The target is an Immunity protein 63 domain-containing protein from Clostridium.

Target sequence: MNTIQELEAWLVKNCYSFQELTIGHHFAPEGIVIEEDGNRFNWCYSERGNKRILKSFDSEKELVDYAMDQLTADKWYKAHIIAFTFDEEKIKELEAYLSERKIGYERNDIPNYTKGRPAYRIFVFGCDIKKTEHLKARYMYA

Starting nanobody, numbered sequentially along its chain: QVQLQESGGGLVQPGGSLRLSCAASGTISRFGAMGWYRQAPGKERELVASIIGRDIIDYAESVEGRFTISRDNVKNTLYLQMNSLKPEDTAMYYCRDWLRDSWGQGTQVTVSS

Modelled complex:
């Protein structure tokens, strides 16, 4: 893998969410930016209209290698949230549904999201989002 | 795995201030939920302050108005500014990343006259 275009295609194939990632034809208003700018190849962070170069490379391949290492080192870069609810019964319902169908998932609860009220969350990873995106209508804003 | 490393603890007199830092090795995402806990000898670990997403912040009643949580997304660093310190704030302070279920090693804060 040598080019930003090849990296973008790989991210699409592996079902990364482009909601915090700008690369090629994908744009996010905040998050990581992977870009060529003149003679430089940059890994940046953009937030509230401010872009900061975090790493800069002489070659496209060096940038792509760096980006692959960063994006694959932590599974949370390919995480998709499919449940966010204060309703413990709904989260148990979704767990049963996913377990019955042998779909991999992780609970990630926040015990004190607002004072004294836990928030229940479920994530899926990579292309399991294709099997589960329809579930968001019931479980995301409950 | 994101690794967490706390720093900034120490010995301080009542009424003093300290700033704790928690350096993370990975980028903090919009799903991120991080916080500061403390544990005094013989007590359970308790949540002191939390930050969820980019700006949803909550504090334990015992530290409200005295402690301020913040983070720098570019440096991947979580901070706890502790002012008006009291002897009862003496504890080991831990950084936690809920998203990655990670804890730091802790930094000791001791408030004594």
């Amino acid at each position: 893998m040598n080019t930003i275009q090849e990296l973008e295609a790989w991210l699409v194939k592996n079902c990364y969410s482009f909601q915090e990632l700008t690369i090629g034809h994908h744009f996010a208003p905040e998050g990581i930016v992977i870009e060529e700018d003149g003679n430089r190849f940059n890994w940046c962070y953009s937030e509230r209209g401010n872009k900061r170069i975090l790493k800069s490379f002489d070659s496209e391949k060096e940038l792509v290698d760096y980006a692959m290492d960063q994006l694959t080192a932590d599974k949370w870069y390919k995480a998709h949230i499919i449940a966010f609810t204060f309703d413990e019964e709904k989260i148990k319902e979704l767990e049963a549904y996913l377990s019955e169908r042998k779909i991999g998932y992780e609970r990630n609860d926040i015990p004190n999201y607002t004072k004294g009220r836990p928030a229940y969350r479920i994530f899926v990873f990579g292309c399991d989002i294709k099997k589960t995106e329809h579930l968001k209508a019931r479980y995301m804003y409950a | 795995q994101v690794q967490l490393q706390e720093s900034g603890g120490g010995l301080v007199q009542p009424g003093g201030s300290l700033r704790l830092s928690c350096a993370a090795s990975g980028t903090i995402s919009r799903f991120g939920a991080m916080g500061w806990y403390r544990q005094a000898p013989g007590k359970e670990r308790e949540l002191v302050a939390s930050i969820i997403g980019r700006d949803i912040i909550d504090y334990a009643e015992s530290v409200e108005g005295r402690f301020t949580i913040s983070r720098d997304n570019v440096k991947n660093t979580l901070y706890l500014q502790m002012n008006s310190l009291k002897p009862e704030d003496t504890a080991m302070y831990y950084c936690r990343d809920w998203l990655r279920d990670s804890w730091g090693q802790g930094t000791q804060v001791t408030v004594s006259s």

All structures and binding outcomes here come from computed models of the complex, not from measurements.

## Variant 1

Problem: How do Thr27Asp and Arg30His, in the nanobody's CDR1, affect predicted binding?

Solution: It weakens. In the parent sequence, the best design so far, Thr27 hydrogen-bonds to target Tyr77 and Arg30 to target Gln19 and Glu20. The variant cannot be placed reliably, and either mutation could be responsible.

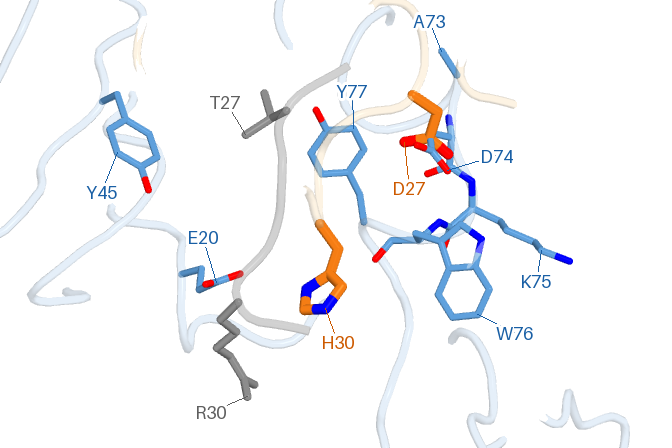
Thr27Asp and Arg30His are overlaid on the parent's pose near target Glu20 and Tyr77, with old side chains gray, new ones orange and target residues blue. In every panel, a dashed line is a polar contact in that particular model; a bond that most other predictions lack is treated as absent in the text.

## Variant 2

Problem: What follows from Tyr59Asn in CDR2 with Leu99Phe in CDR3?

Solution: The variant ranks worse. Tyr59 only grazes target Lys115, whereas Leu99 rests against target Trp76 and Phe123. A rigid ring may fit poorly there, but the modelled complex is too uncertain to tell.

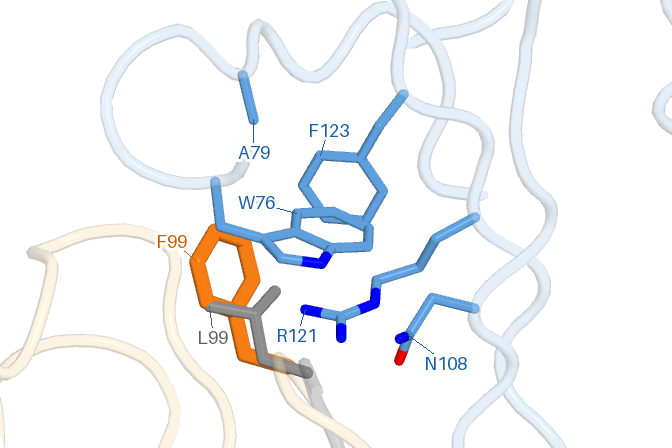
Leu99Phe is shown with target Trp76, Asn108 and Phe123.

## Variant 3

Problem: How does Ile52Thr in CDR2 fare alongside Leu99Tyr?

Solution: Predicted binding is weaker, with no dependable pose. Threonine offers less nonpolar surface where Ile52 meets target Ile110 and Tyr113, while tyrosine might disturb the backbone hydrogen bonds from Leu99 to target Trp76 and Asn108.

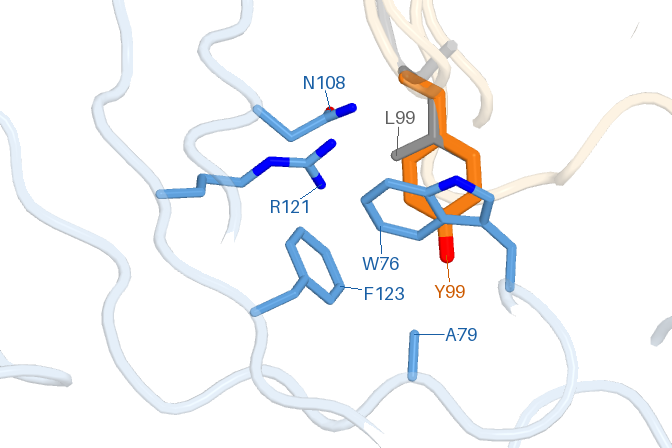
Leu99Tyr appears among target Trp76, Asn108 and Phe123.

## Variant 4

Problem: What happens when Arg30Tyr and Arg54Ser replace arginines in CDR1 and CDR2?

Solution: The pair ranks worse, and its placement is uncertain. Arg54 forms salt bridges with target Glu20 and Glu30, and Arg30 lies against the same Glu20. Removing positive charge from this acidic patch is a plausible cost.

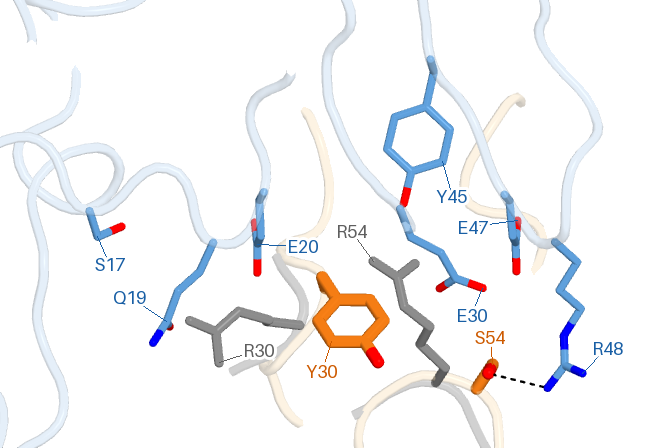
Arg30Tyr and Arg54Ser are drawn with target Gln19, Glu20 and Glu30.

## Variant 5

Problem: What if Arg54Ser comes with Ser29Ala in CDR1 instead?

Solution: This also ranks worse, without a trustworthy pose. Ser29 hardly reaches target Glu20, so losing the Arg54 salt bridges seems the likelier cause, though that mutation is not tested alone.

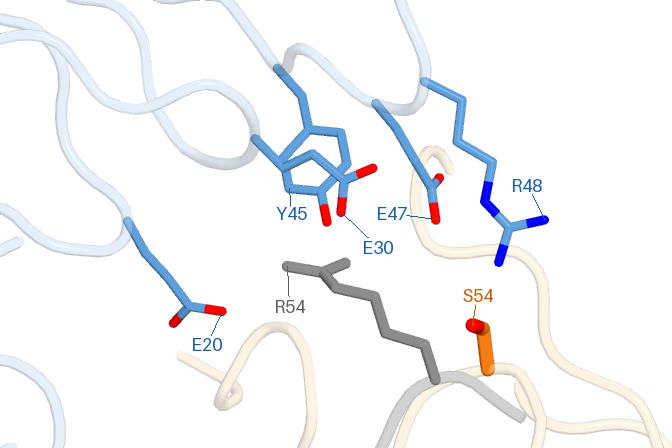
Arg54Ser is overlaid on the parent's pose near target Glu20, Glu30 and Arg48.

## Variant 6

Problem: What does Phe31Ser, in CDR1, do by itself?

Solution: It weakens predicted binding and leaves the nanobody's placement unresolved. Phe31 nestles against target Ile81 and Phe123, a hydrophobic surface that small, polar serine probably cannot cover.

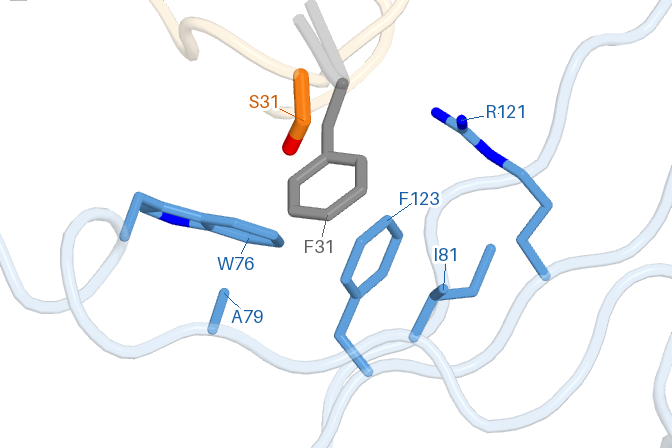
Phe31Ser is shown beside target Ile81, Arg121 and Phe123.

## Variant 7

Problem: How does the nanobody respond to Ser29Tyr with Ile52Leu?

Solution: It ranks worse, so the starting design remains the parent sequence. Tyrosine adds bulk near target Glu20, and leucine shifts the branching against target Ile110 and Tyr113. With no reliable pose, the contacts cannot explain the loss.

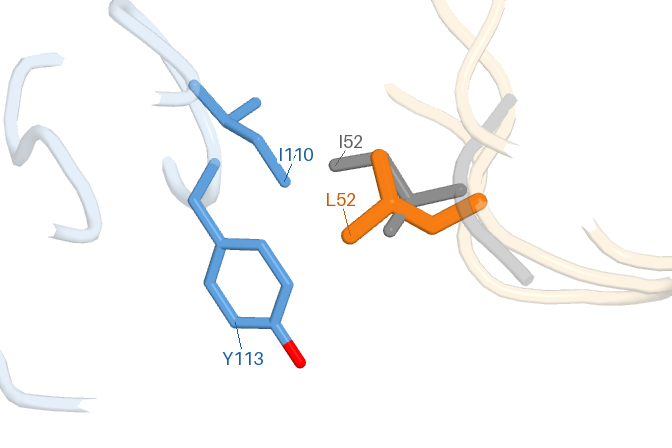
Ile52Leu is overlaid on the parent's pose beside target Ile110 and Tyr113.

## Variant 8

Problem: What is the effect of Asp58Asn in CDR2?

Solution: Predicted binding is much stronger, and this variant becomes the parent sequence. Asp58 leans on target Lys115 without a salt bridge, whereas Asn58 hydrogen-bonds to the backbone of target Asn112 and Tyr113. A neutral amide can donate hydrogen bonds as well as accept them, which probably suits this loop better than a carboxylate.

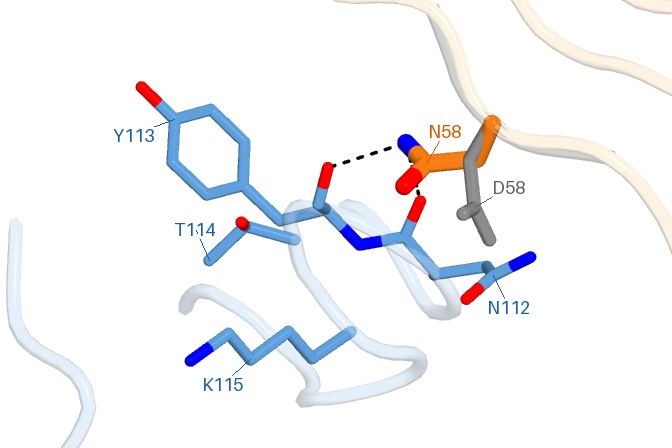
Asp58Asn appears with target Asn112, Tyr113 and Lys115.

## Variant 9

Problem: With Asn58 in the nanobody, how does Ile52Ala rank?

Solution: It ranks far worse. Ala52 keeps contact with target Ile110 but loses Tyr113. That lost packing likely matters in this setting, and a new contact between Asn58 and target Asn112 does not compensate.

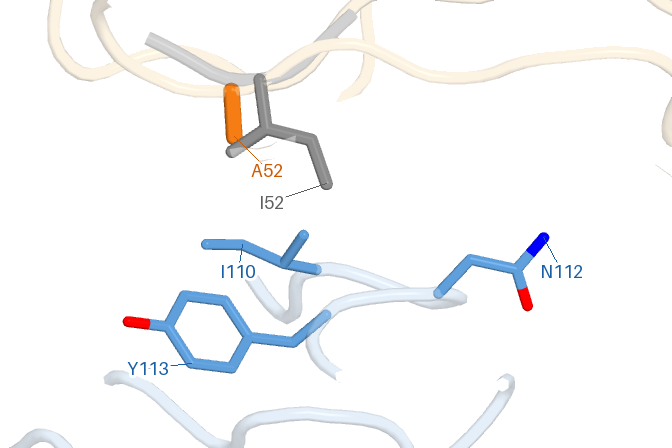
Ile52Ala is drawn with target Ile110, Asn112 and Tyr113.

## Variant 10

Problem: What comes of combining Arg30Asn with Leu99Arg?

Solution: Predicted binding is much weaker, and no convincing pose emerges. One mutation removes positive charge beside target Glu20, and the other puts a charged group where leucine lies against target Trp76. Either or both could hurt.

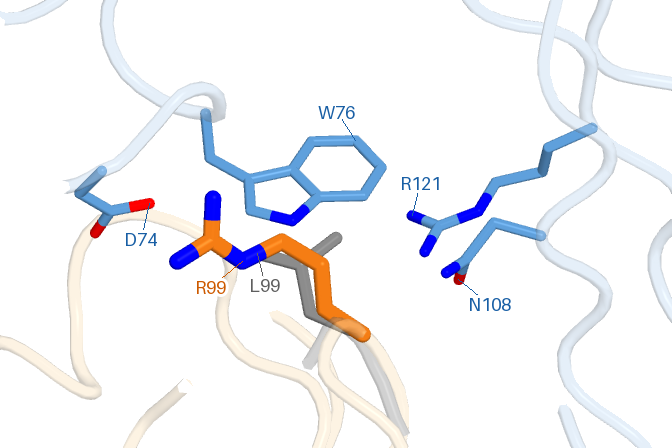
Leu99Arg is overlaid on the parent's pose near target Trp76, Asn108 and Arg121.

## Variant 11

Problem: How do Arg30Lys and Phe31Val perform together?

Solution: They rank far worse, with the pose in doubt. Lysine keeps the charge near target Glu20 but lacks arginine's broad guanidinium group. Valine stays hydrophobic but may be too short to span target Ala79, Ile81 and Phe123 as Phe31 does.

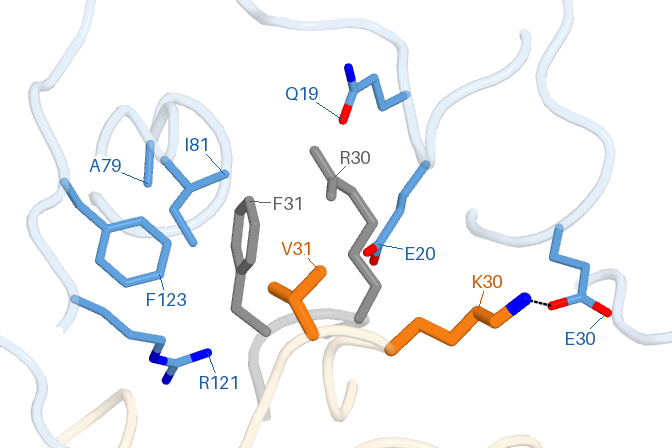
Arg30Lys and Phe31Val are shown with target Glu20, Ile81 and Phe123.

## Variant 12

Problem: Where do Ser29Glu and Phe31Arg take predicted binding?

Solution: It becomes far weaker, and the complex is poorly defined. Glu29 might repel target Glu20, while Arg31 would bring charge to the hydrophobic patch around target Phe123.

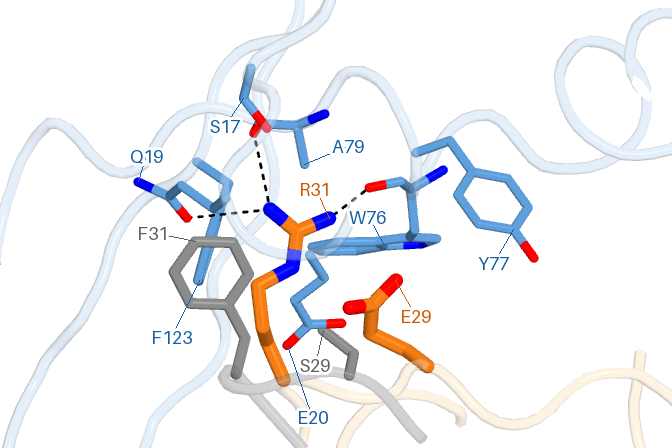
Ser29Glu and Phe31Arg appear near target Glu20, Trp76 and Phe123.

## Variant 13

Problem: What happens when Ser29Phe accompanies Ile52Ala?

Solution: The variant ranks better, and both mutations enter the parent sequence. Where serine only brushes target Glu20, Phe29 lies against target Glu20, Trp76 and Tyr77. Ala52 here reaches both target Ile110 and Tyr113. Arg30 gains salt bridges to target Glu30 and Glu47, while Arg30, Phe31 and Asn73 lose contacts with target Gln19, Ile81 and Glu47, respectively. Since Ile52Ala alone ranks far worse, the gain points to Phe29, probably through its aromatic packing.

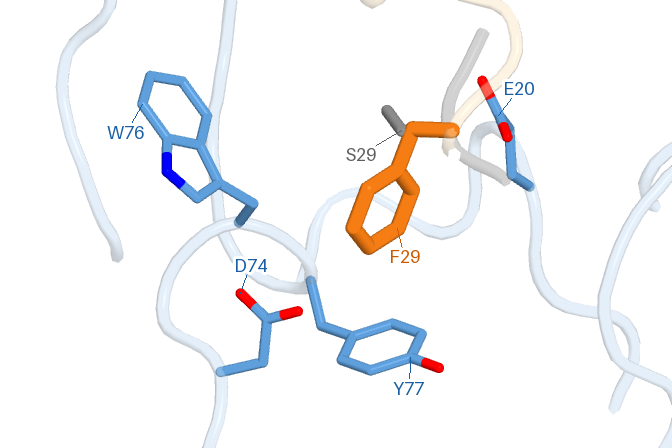
Ser29Phe is drawn with target Glu20, Asp74, Trp76 and Tyr77.

## Variant 14

Problem: How do Ser50Leu and Ile57Thr, both in CDR2, compare with this parent sequence?

Solution: Predicted binding is stronger, and both are carried forward. Ser50 scarcely meets target Asn112, whereas Leu50 makes hydrophobic contact with target Ile110. Binder Asp55 also gains a salt bridge to target Arg48. Position 57 has no consistent contact before or after, but an indirect contribution cannot be excluded.

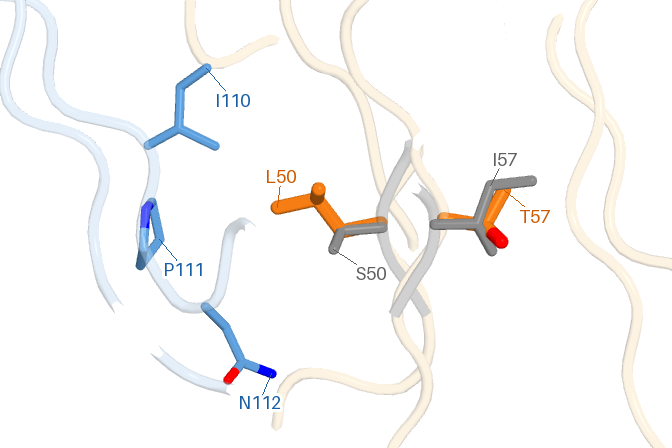
Ser50Leu and Ile57Thr are shown with target Ile110, Pro111 and Asn112.

## Variant 15

Problem: What does Asn58Thr do to the ranking?

Solution: It stays about level, and the parent sequence keeps Asn58. Both residues touch target Asn112 and hydrogen-bond to its backbone, suggesting that either neutral, polar side chain can serve.

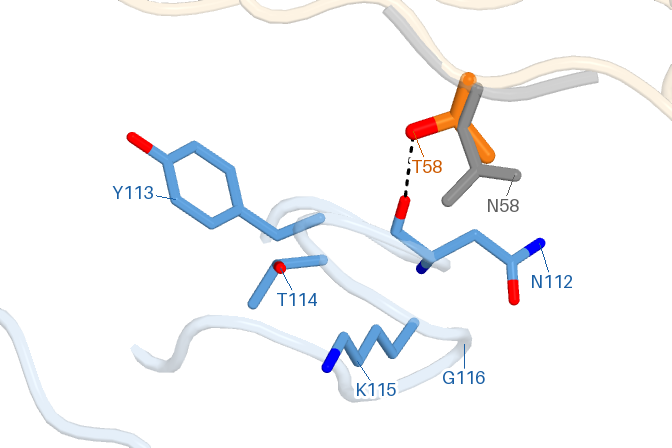
Asn58Thr appears beside target Asn112, Tyr113 and Lys115.

## Variant 16

Problem: What results from Asn58Asp with Leu99Phe?

Solution: Predicted binding is much weaker, with no credible placement. Aspartate may forfeit the hydrogen bond to the target's Asn112 backbone, and phenylalanine may crowd target Trp76, where Leu99 sits. Their shares of the loss are unknown.

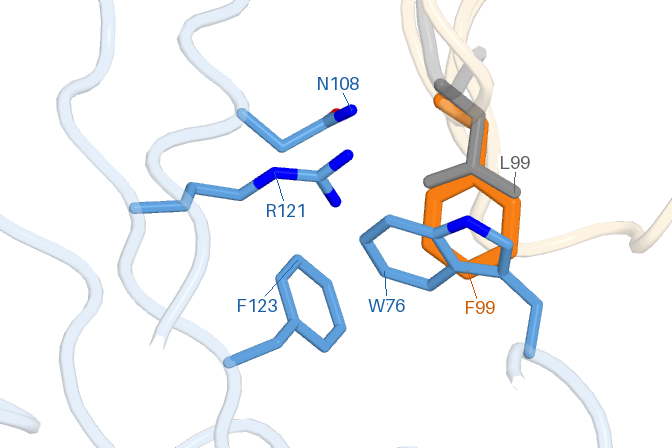
Leu99Phe is drawn with target Trp76, Asn108 and Phe123.

## What the predictions favor

Variant 14 is the best overall, ranking far better than the start. It carries Ser29Phe, Ser50Leu, Ile52Ala, Ile57Thr and Asp58Asn, and its interface is predicted with confidence.

Final sequence: QVQLQESGGGLVQPGGSLRLSCAASGTIFRFGAMGWYRQAPGKERELVALIAGRDITNYAESVEGRFTISRDNVKNTLYLQMNSLKPEDTAMYYCRDWLRDSWGQGTQVTVSS

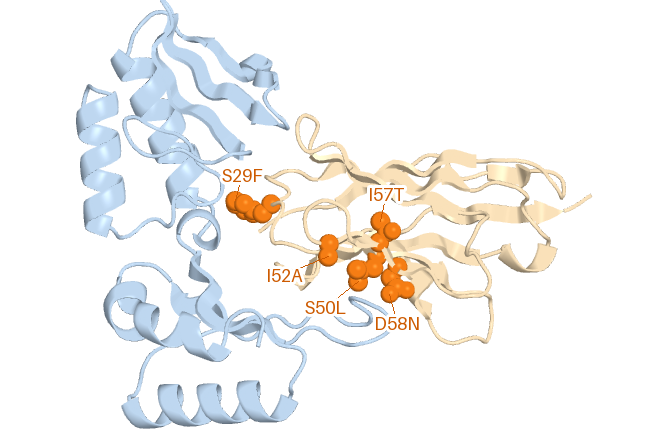
The final complex shows the target in pale blue, the nanobody in pale orange and the mutated side chains as orange spheres.

In CDR1, the predictions favor phenylalanines at 29 and 31 against target Trp76, Tyr77 and Phe123. They also favor keeping binder Arg30 and Arg54 beside the target's acidic Glu20 and Glu30.

Along the target loop from Ile110 to Tyr113, they favor a neutral hydrogen-bonding residue at binder position 58, asparagine or threonine, and nonpolar side chains at 50 and 52. In CDR3, the modelled interface retains Trp98 and Leu99, with backbone hydrogen bonds to target Asn108, and Arg100, paired with target Asp74.

In the binder, the predictions argue against serine at 31, aspartate at 58, and alanine at 52 without Phe29. Replacing Arg30 or Arg54, or putting an aromatic residue or arginine at 99, also looks unfavorable, though that evidence comes only from paired mutations.